Designing a minibinder for an OsmC family protein

How can a small protein cover a surface where oily side chains lie right beside positive charges? This site, on an OsmC family protein from an unclassified Mesosutterella, mixes methionine, valine and proline with lysine and arginine. Burying nonpolar groups is generally favorable, but burying a charge without a partner is costly.

Target sequence: MEITAQYVGNKRVEARCGRTGTELVFDQPAPEGLGESMNPVEGLLSALCGCMLTTAAYAAGSLGLDPKGASAALTCEMADGPRIASITAVISMPAGCCPAEKRGVIEKMVASCPVSRALSPEIRRDVRFLWI

Starting binder, 87 residues: VSNYYLEAKSLRDLLDLAEKLEAEGDQDKMEDAAIDALYYMAWEGDYTEEEKEELAEILARAFGLDSVDEGYSLIDEMIKYMATIKQ

Folding the sequences together gives this model.
Amino acid sequence: MEITAQYVGNKRVEARCGRTGTELVFDQPAPEGLGESMNPVEGLLSALCGCMLTTAAYAAGSLGLDPKGASAALTCEMADGPRIASITAVISMPAGCCPAEKRGVIEKMVASCPVSRALSPEIRRDVRFLWI
Amino acid sequence: VSNYYLEAKSLRDLLDLAEKLEAEGDQDKMEDAAIDALYYMAWEGDYTEEEKEELAEILARAFGLDSVDEGYSLIDEMIKYMATIKQ
């Protein structure tokens, strides 16, 4: 797995996936950056969103269920020096995709997704599921 | 996120832990140990068919699945999922 990145001026960084050739741009608010893209912390949170929903897809799929339309809303608090101190995640799952008795295994798998496991254990986590 | 995976020396450690926690009535920790065993088995890949069946049974009990077959399906899908990350 390879990511390369280049500083391109204006406090912006272009990152490229070696496998797919796709790119992400990390930016800063104007006037330091252009205010057009996520900053690196927002990028980290968006990657966590992606991992949680991907894990939800595999977990629900294993039970014969389709969670299409699931969404995630993540917020964080920065504190104790320049670090993420807490993450709150609200995962919205389509209730019709999953009977109530099968929700627990999906929730536990999602909360333990690979990106979640890579983050510091000192980060307080509050992961909530809404089945709507 | 629990730390049982990182503290384990083998899949056997996690399977034994899940059963111990079940016997102690600690449902939440049993669930965490079962999920850590699931990720461990799917990522490390060094397991016997007996251990796979045992994990499928533990998952079915911990989460009230319809059958052990759903436990096997969780394992098989997680193996596929971990394979996408290994490459």

All structures here are computed, and the effects on binding are estimates that no experiment has tested. Each step edits the template, meaning the best design so far. Residues belong to the binder unless identified as the target's.

Step 1. Are D66->Q and Y81->H bad news for binding?

Prediction: Yes, modelled binding weakens, and the template stays. In a loop, Q66 still touches target K102 but cannot keep aspartate's salt bridge. In helix 4, the smaller H81 ring stays against target T54, T55 and Y58, but loses target P114 and the hydrogen bond to T55. Either edit could be responsible.

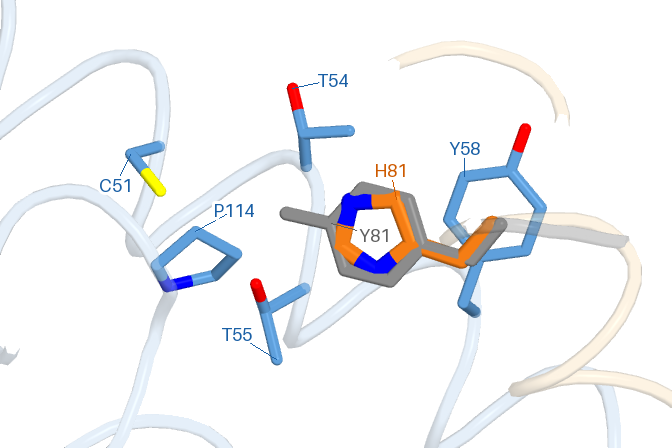
Y81->H near target T54, T55, Y58 and P114, with the old side chain gray, the new one orange and target residues blue. Here and below, any dashes link polar atoms that lie close in one sampled model; the text counts only contacts that most of the models share.

Step 2. How do E31->D and S73->D look for binding?

Prediction: Poor; computed binding deteriorates, and neither is kept. In helix 2, D31 loses the salt bridge to target K108, probably because aspartate is a carbon shorter than glutamate. In helix 4, D73 gives up serine's hydrogen bond to the backbone of target S62.

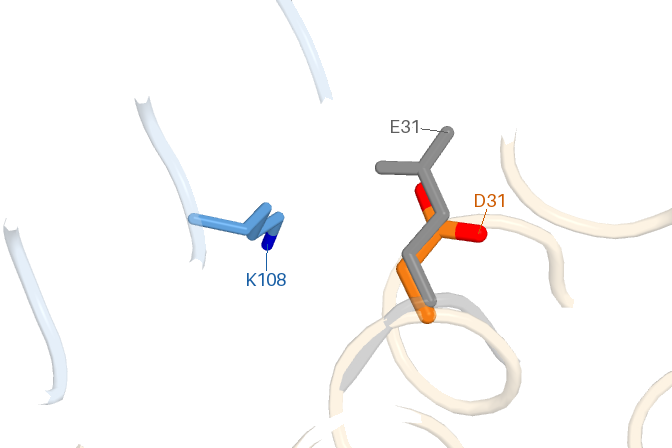
E31->D beside target K108.

Step 3. Is the variant with L38->T and L65->M an improvement over the template?

Prediction: Yes, expected binding improves, and this becomes the template. T38 in helix 2 largely withdraws from target M109, which neighboring Y39 now lies against. In the loop, M65 settles onto target V105, which leucine only grazed. Flexible methionine may fit this nonpolar patch better, though the two effects cannot be separated.

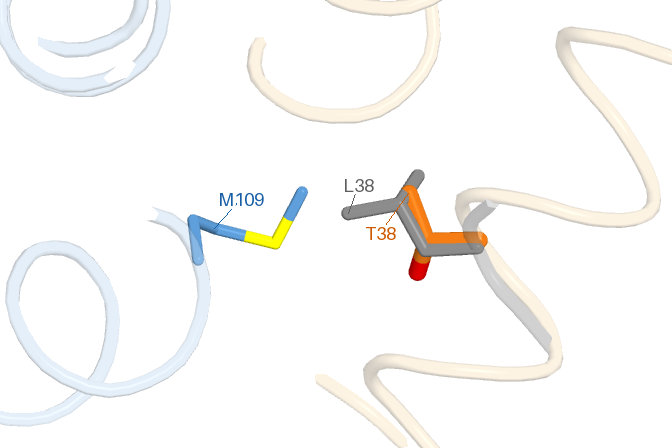
L38->T beside target M109.

Step 4. Should I prioritize D28->E with S73->L when choosing binders to make?

Prediction: There is no particular reason to; modelled binding is unchanged, and the template stays. E28 in helix 2 preserves the salt bridge to target K108. L73 touches target S62 without serine's hydrogen bond, suggesting that this bond is dispensable.

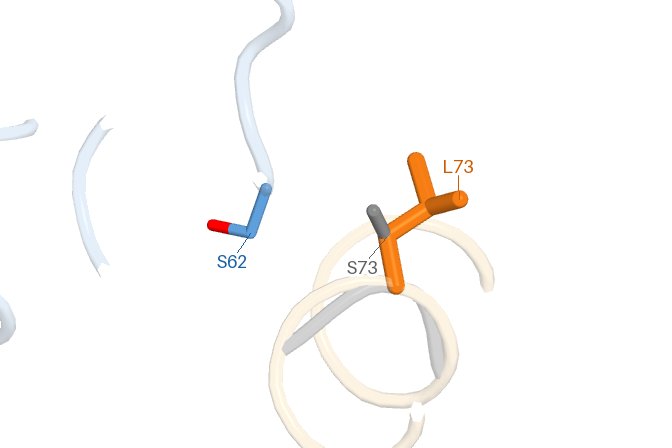
S73->L beside target S62.

Step 5. With L6->D and K9->E, would the binder hold the target more firmly?

Prediction: Yes, a firmer hold is expected, and both edits join the template. Neither loop position makes lasting contact with the target before or after, although L74 now reaches target A59. Added negative charge may suit this positive site, but direct contacts do not explain the gain.

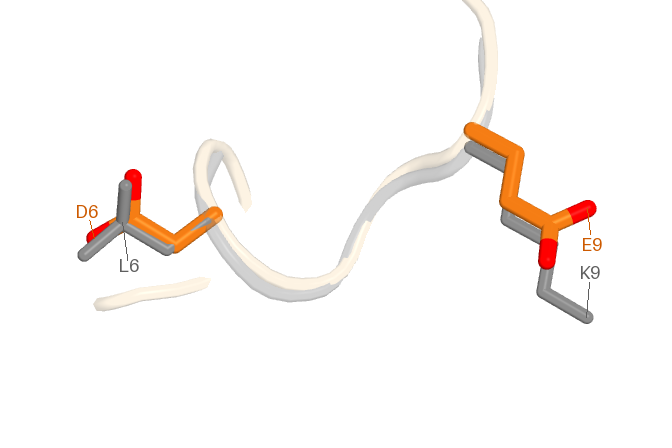
L6->D and K9->E, with no target residue close enough to be drawn.

Step 6. Do D28->Q, E31->A and L74->I spell trouble for binding?

Prediction: Yes, computed binding falls, and the edits are dropped. Q28 and A31 replace salt bridges to target K108 with a hydrogen bond and simple contact, respectively. In helix 4, I74 shifts from target A59 and S62 to L63 and V105. Binder D66 also loses its bridge to target K102, so weaker charge pairing is a plausible cause.

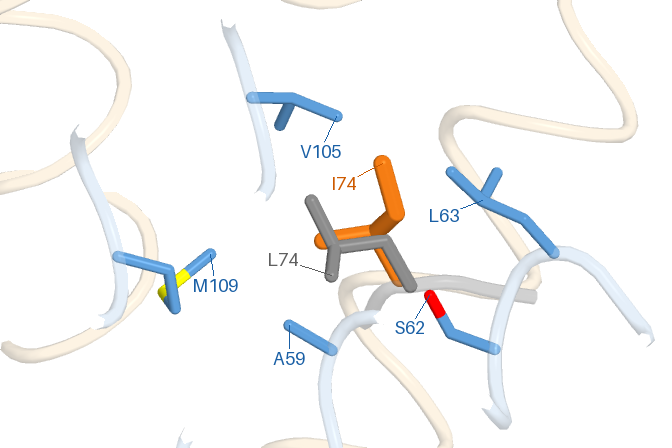
L74->I among target A59, S62, L63, V105 and M109.

Step 7. What is the outlook for binding with L11->I, A60->K and E77->K?

Prediction: Promising; modelled binding improves, and all three carry forward. Positions 11 and 60, in helices 1 and 3, have no persistent target contact either way. K77 in helix 4 lies against target G61 and S62, as glutamate did, while E70 regains contact with target L63. These small shifts leave the gain largely unexplained.

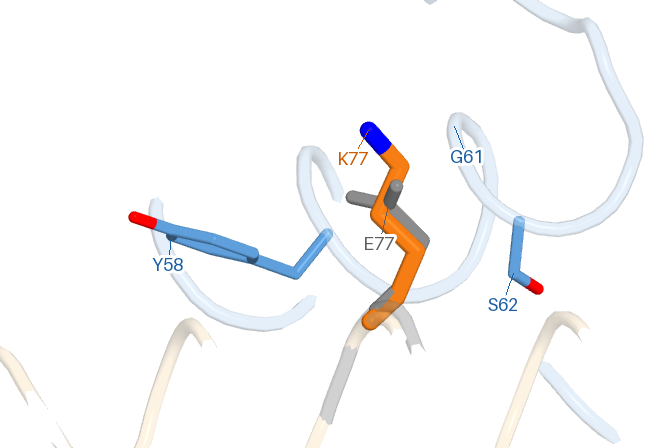
E77->K near target Y58, G61 and S62.

Step 8. Does the variant with T38->L and K77->E improve on the template?

Prediction: No, expected binding slips backward, so T38 and K77 stay. L38 regains target M109, but Y39 loses its packing there and M65 leaves target V105. E77 keeps target S62 but not G61. The larger residue at 38 may disturb its neighbors, although the charge reversal could also matter.

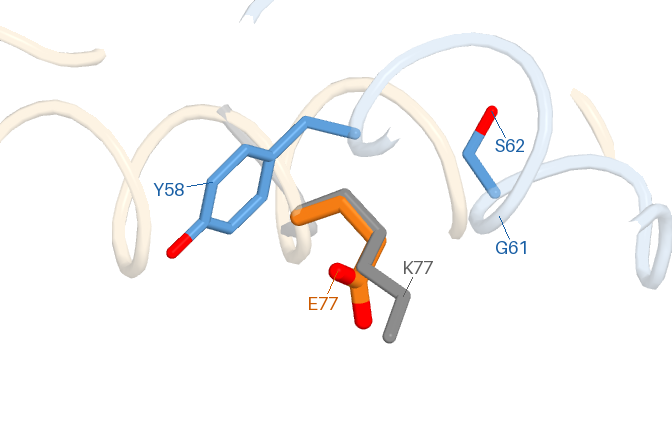
K77->E near target Y58, G61 and S62.

Step 9. Does a binder with T38->F, S73->T and K77->R deserve priority?

Prediction: No, set it aside; computed binding falls sharply. F38 reaches target M109 while I35 loses it. T73 lacks the hydrogen bond to target S62, and R77 trades target G61 for Y58. Crowding by the large ring at 38 is one possible explanation.

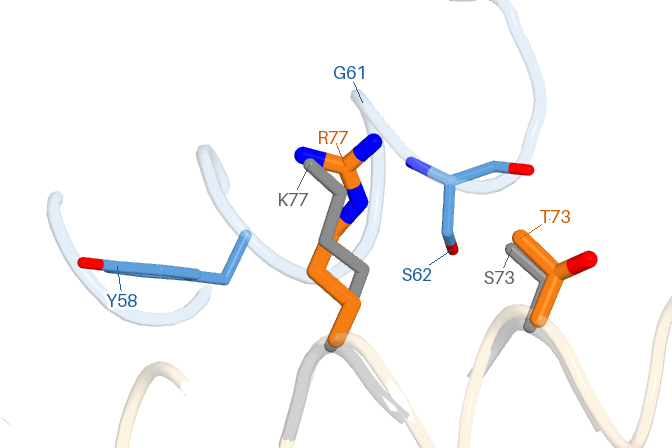
K77->R and S73->T near target Y58, G61 and S62.

Step 10. Would L74->T and Y81->Q give the binder a firmer grip?

Prediction: No, the modelled grip is looser, and the template stays. T74 hydrogen-bonds to target S62 but gives up leucine's contacts with target A59 and M109. Q81 still hydrogen-bonds to target T55, yet loses target T54 and P114. Polar bonds seem a poor substitute for nonpolar coverage here.

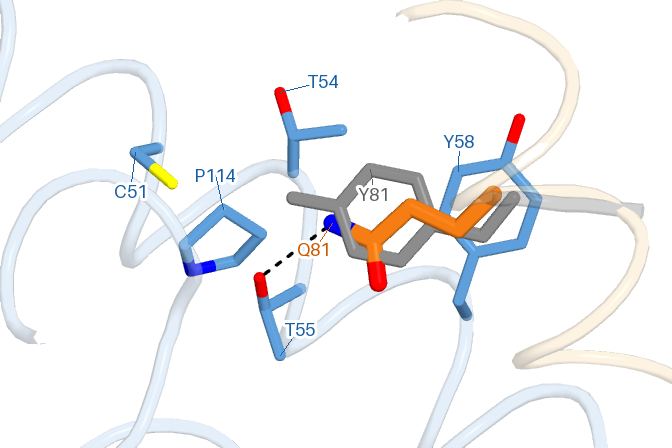
Y81->Q near target T54, T55, Y58 and P114.

Step 11. Are K60->A, M82->L and I85->L bad news for binding?

Prediction: Neither bad nor good; expected binding holds level, and the template stays. Position 60 still has no lasting target contact. In helix 4, L82 only skims target P114, as methionine did, while L85 keeps that proline and adds target M1. Similar nonpolar side chains appear interchangeable at this end of the helix.

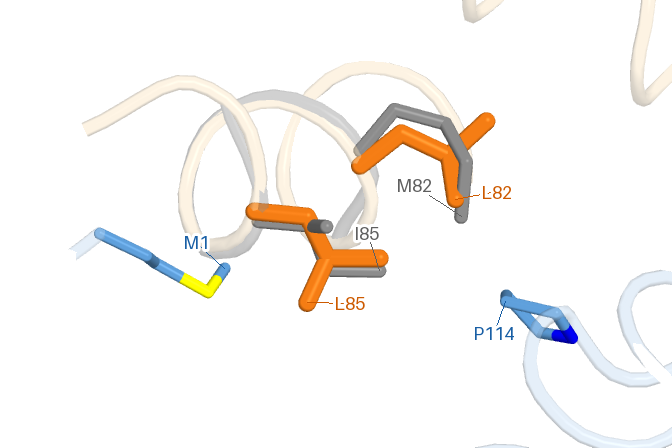
I85->L and M82->L near target M1 and P114.

Step 12. How do Y5->V, D32->R and T38->V look for binding?

Prediction: Very poor; computed binding deteriorates greatly, and none is kept. Loop position 5 hardly meets target R117 in either form, and V38 gains contact with target M109. In helix 2, R32 replaces a salt-bridge partner of target K108 with a like charge, the likeliest source of harm.

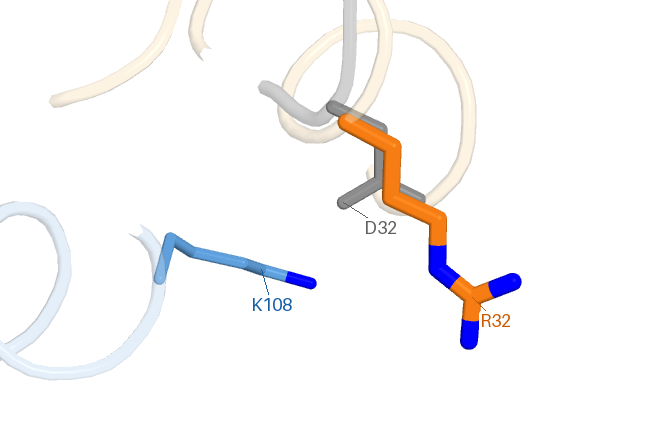
D32->R beside target K108.

Step 13. Is the variant with D36->W and E70->W better than the template?

Prediction: No, its modelled binding is worse, and it is dropped. W36 in helix 2 rests against target S112 and R117. W70 in helix 4 spreads over target S62, L63, K102 and V105, hydrogen-bonding to the serine. The added contact apparently fails to repay the lost salt bridges to target R117 and K102.

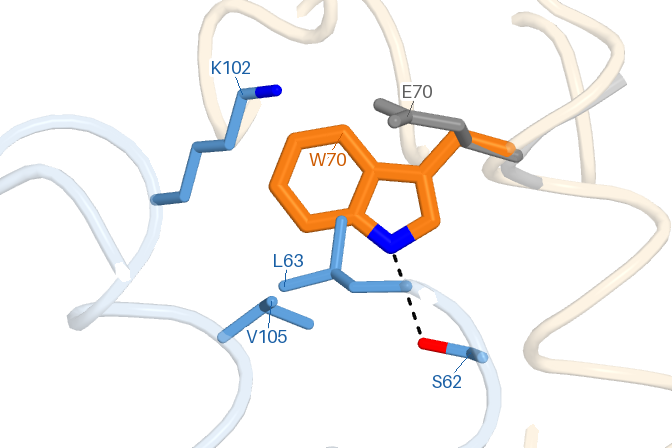
E70->W among target S62, L63, K102 and V105.

Step 14. Should I put a binder with I35->P and F63->R high on my list?

Prediction: No, leave it off; expected binding drops steeply. P35 retains contact with target K108 and M109, but proline may distort helix 2. In helix 3, F63 covers target G104, V105 and K108, whereas R63 brings positive charge close to that lysine. Binder D28 and E31 also lose their bridges to it.

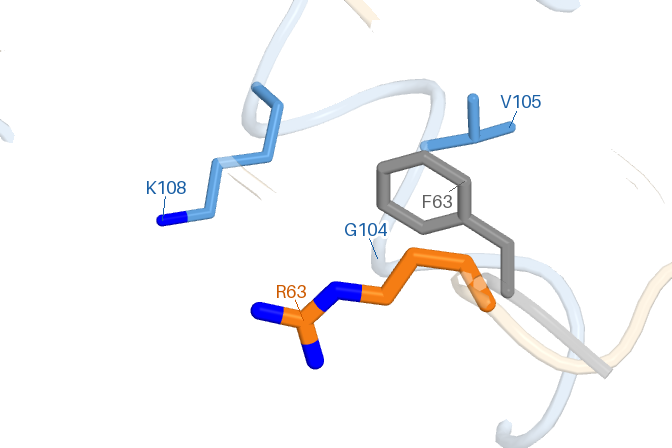
F63->R near target G104, V105 and K108.

Step 15. With F63->S and L74->V, would the binder hold on more tightly?

Prediction: No, a far weaker hold is computed, and the template stays. S63 touches target V105 but no longer G104 or K108. V74 keeps target S62 and M109 but loses A59. Both edits shrink nonpolar side chains, probably leaving the interface underfilled.

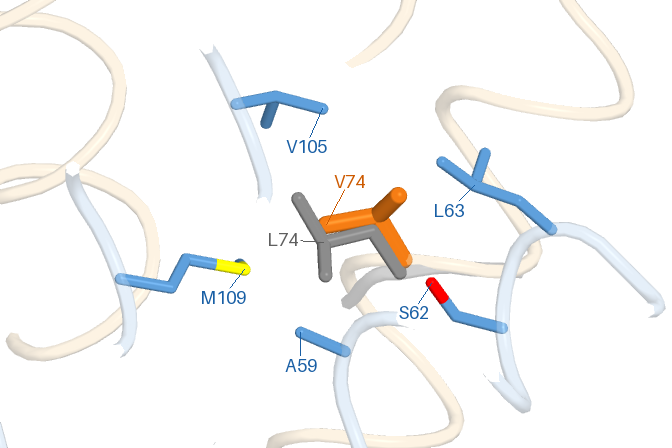
L74->V among target A59, S62, L63, V105 and M109.

Step 16. Do S73->A and Y81->F hurt binding?

Prediction: No, they neither hurt nor help modelled binding, and the template stays. A73 still touches target S62, and F81 covers target T54, T55, Y58 and P114 as tyrosine does. The hydrogen bonds from both hydroxyl groups disappear, suggesting that the ring is what matters at 81.

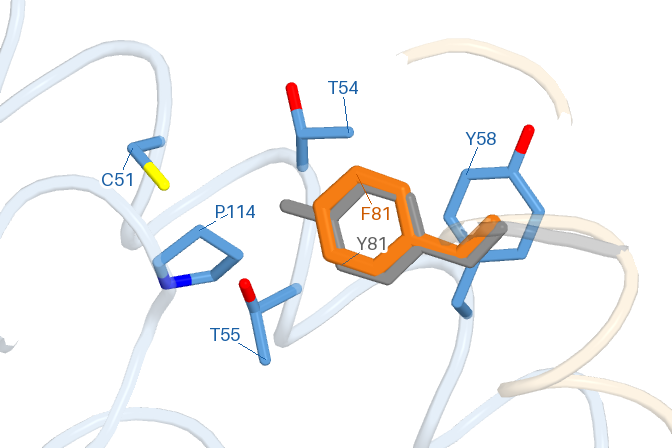
Y81->F near target T54, T55, Y58 and P114.

Step 17. How does binding fare with F63->S and M78->Y?

Prediction: Very poorly; expected binding is much weaker, and both are discarded. S63 again loses target G104 and K108. Y78 in helix 4 adds target Y58 and A59 to its contact with M109, while binder Y39 loses packing against target M109, S112 and R117. The repeated setback with S63 implicates the missing ring, though Y78 may contribute.

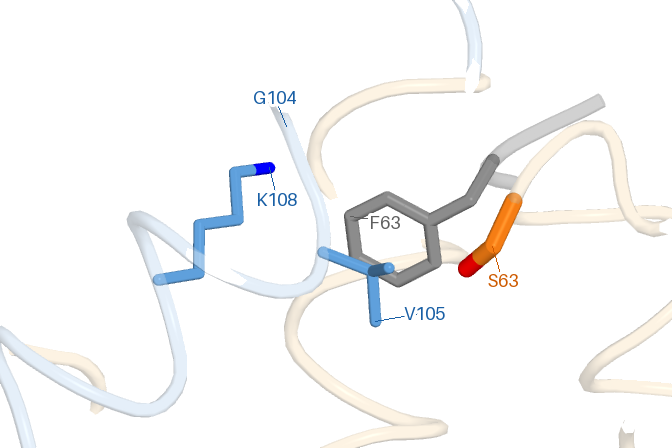
F63->S near target G104, V105 and K108.

Step 18. Is the variant with D32->M and Y81->I an advance on the template?

Prediction: No, computed binding is far worse, and it is not kept. M32 touches target K108 but cannot pair with its charge. I81 retains only target Y58 from the patch that tyrosine spans. Both losses probably matter.

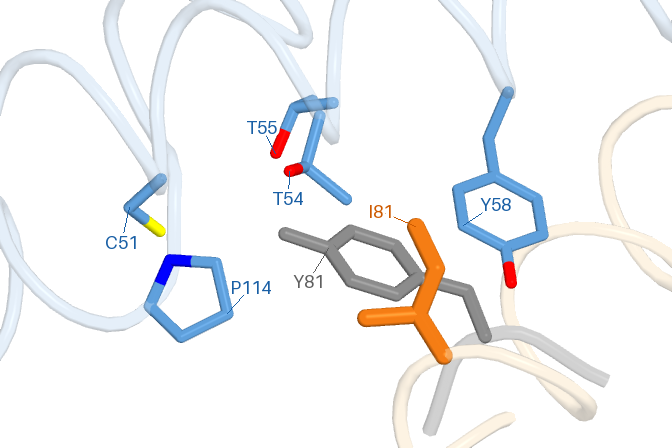
Y81->I near target T54, T55, Y58 and P114.

Step 19. Should I favor K77->L with M78->L when choosing what to make?

Prediction: No, modelled binding falls, and the template stays. L77 keeps target S62 but trades G61 for Y58, and L78 meets target M109 as methionine does. Binder L74 loses target A59. The contacts offer no clear cause.

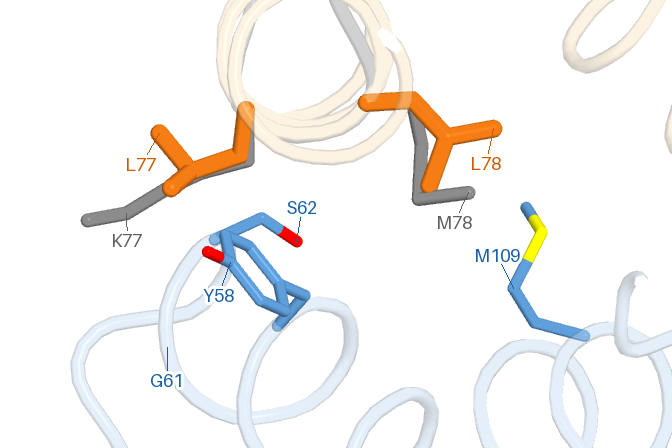
K77->L and M78->L near target Y58, G61, S62 and M109.

The best design is the template from step 7, predicted to bind far better than the start. It carries L6->D, K9->E, L11->I, L38->T, A60->K, L65->M and E77->K.

Final binder: VSNYYDEAESIRDLLDLAEKLEAEGDQDKMEDAAIDATYYMAWEGDYTEEEKEELAEILKRAFGMDSVDEGYSLIDKMIKYMATIKQ

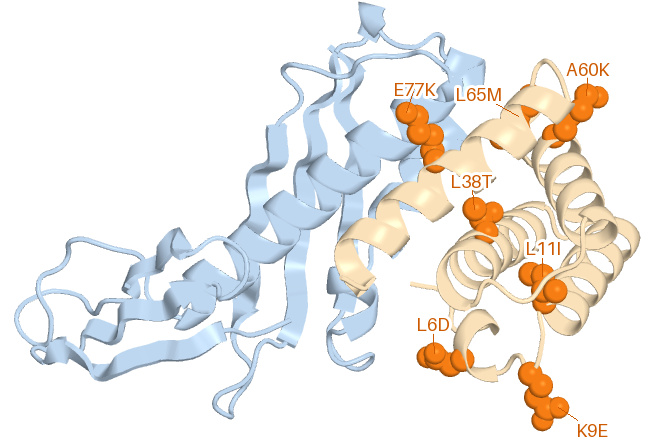
The final complex, with the target pale blue, the binder pale orange and side chains that differ from the start shown as orange spheres.

What does this target want from a binder? The predictions favor acidic side chains facing its positive charges: D28, E31 and D32 around target K108, D36 at target R117, and D66 and E70 at target K102. They also favor nonpolar coverage, with I35 and Y39 around target M109, F63 and M65 at target V105, and L74 at target A59. Position 81 does best with tyrosine or phenylalanine spanning target T54, T55, Y58 and P114. T38, K77 and acidic residues at 6 and 9 accompany predicted gains, while position 73 tolerates alanine or leucine.

Because the edits come in groups, individual causes remain inferences. Still, the predictions argue against neutralizing or reversing the interface acids, shortening E31, enlarging T38, putting proline in helix 2, or replacing F63, L74 or Y81 with smaller or more polar side chains.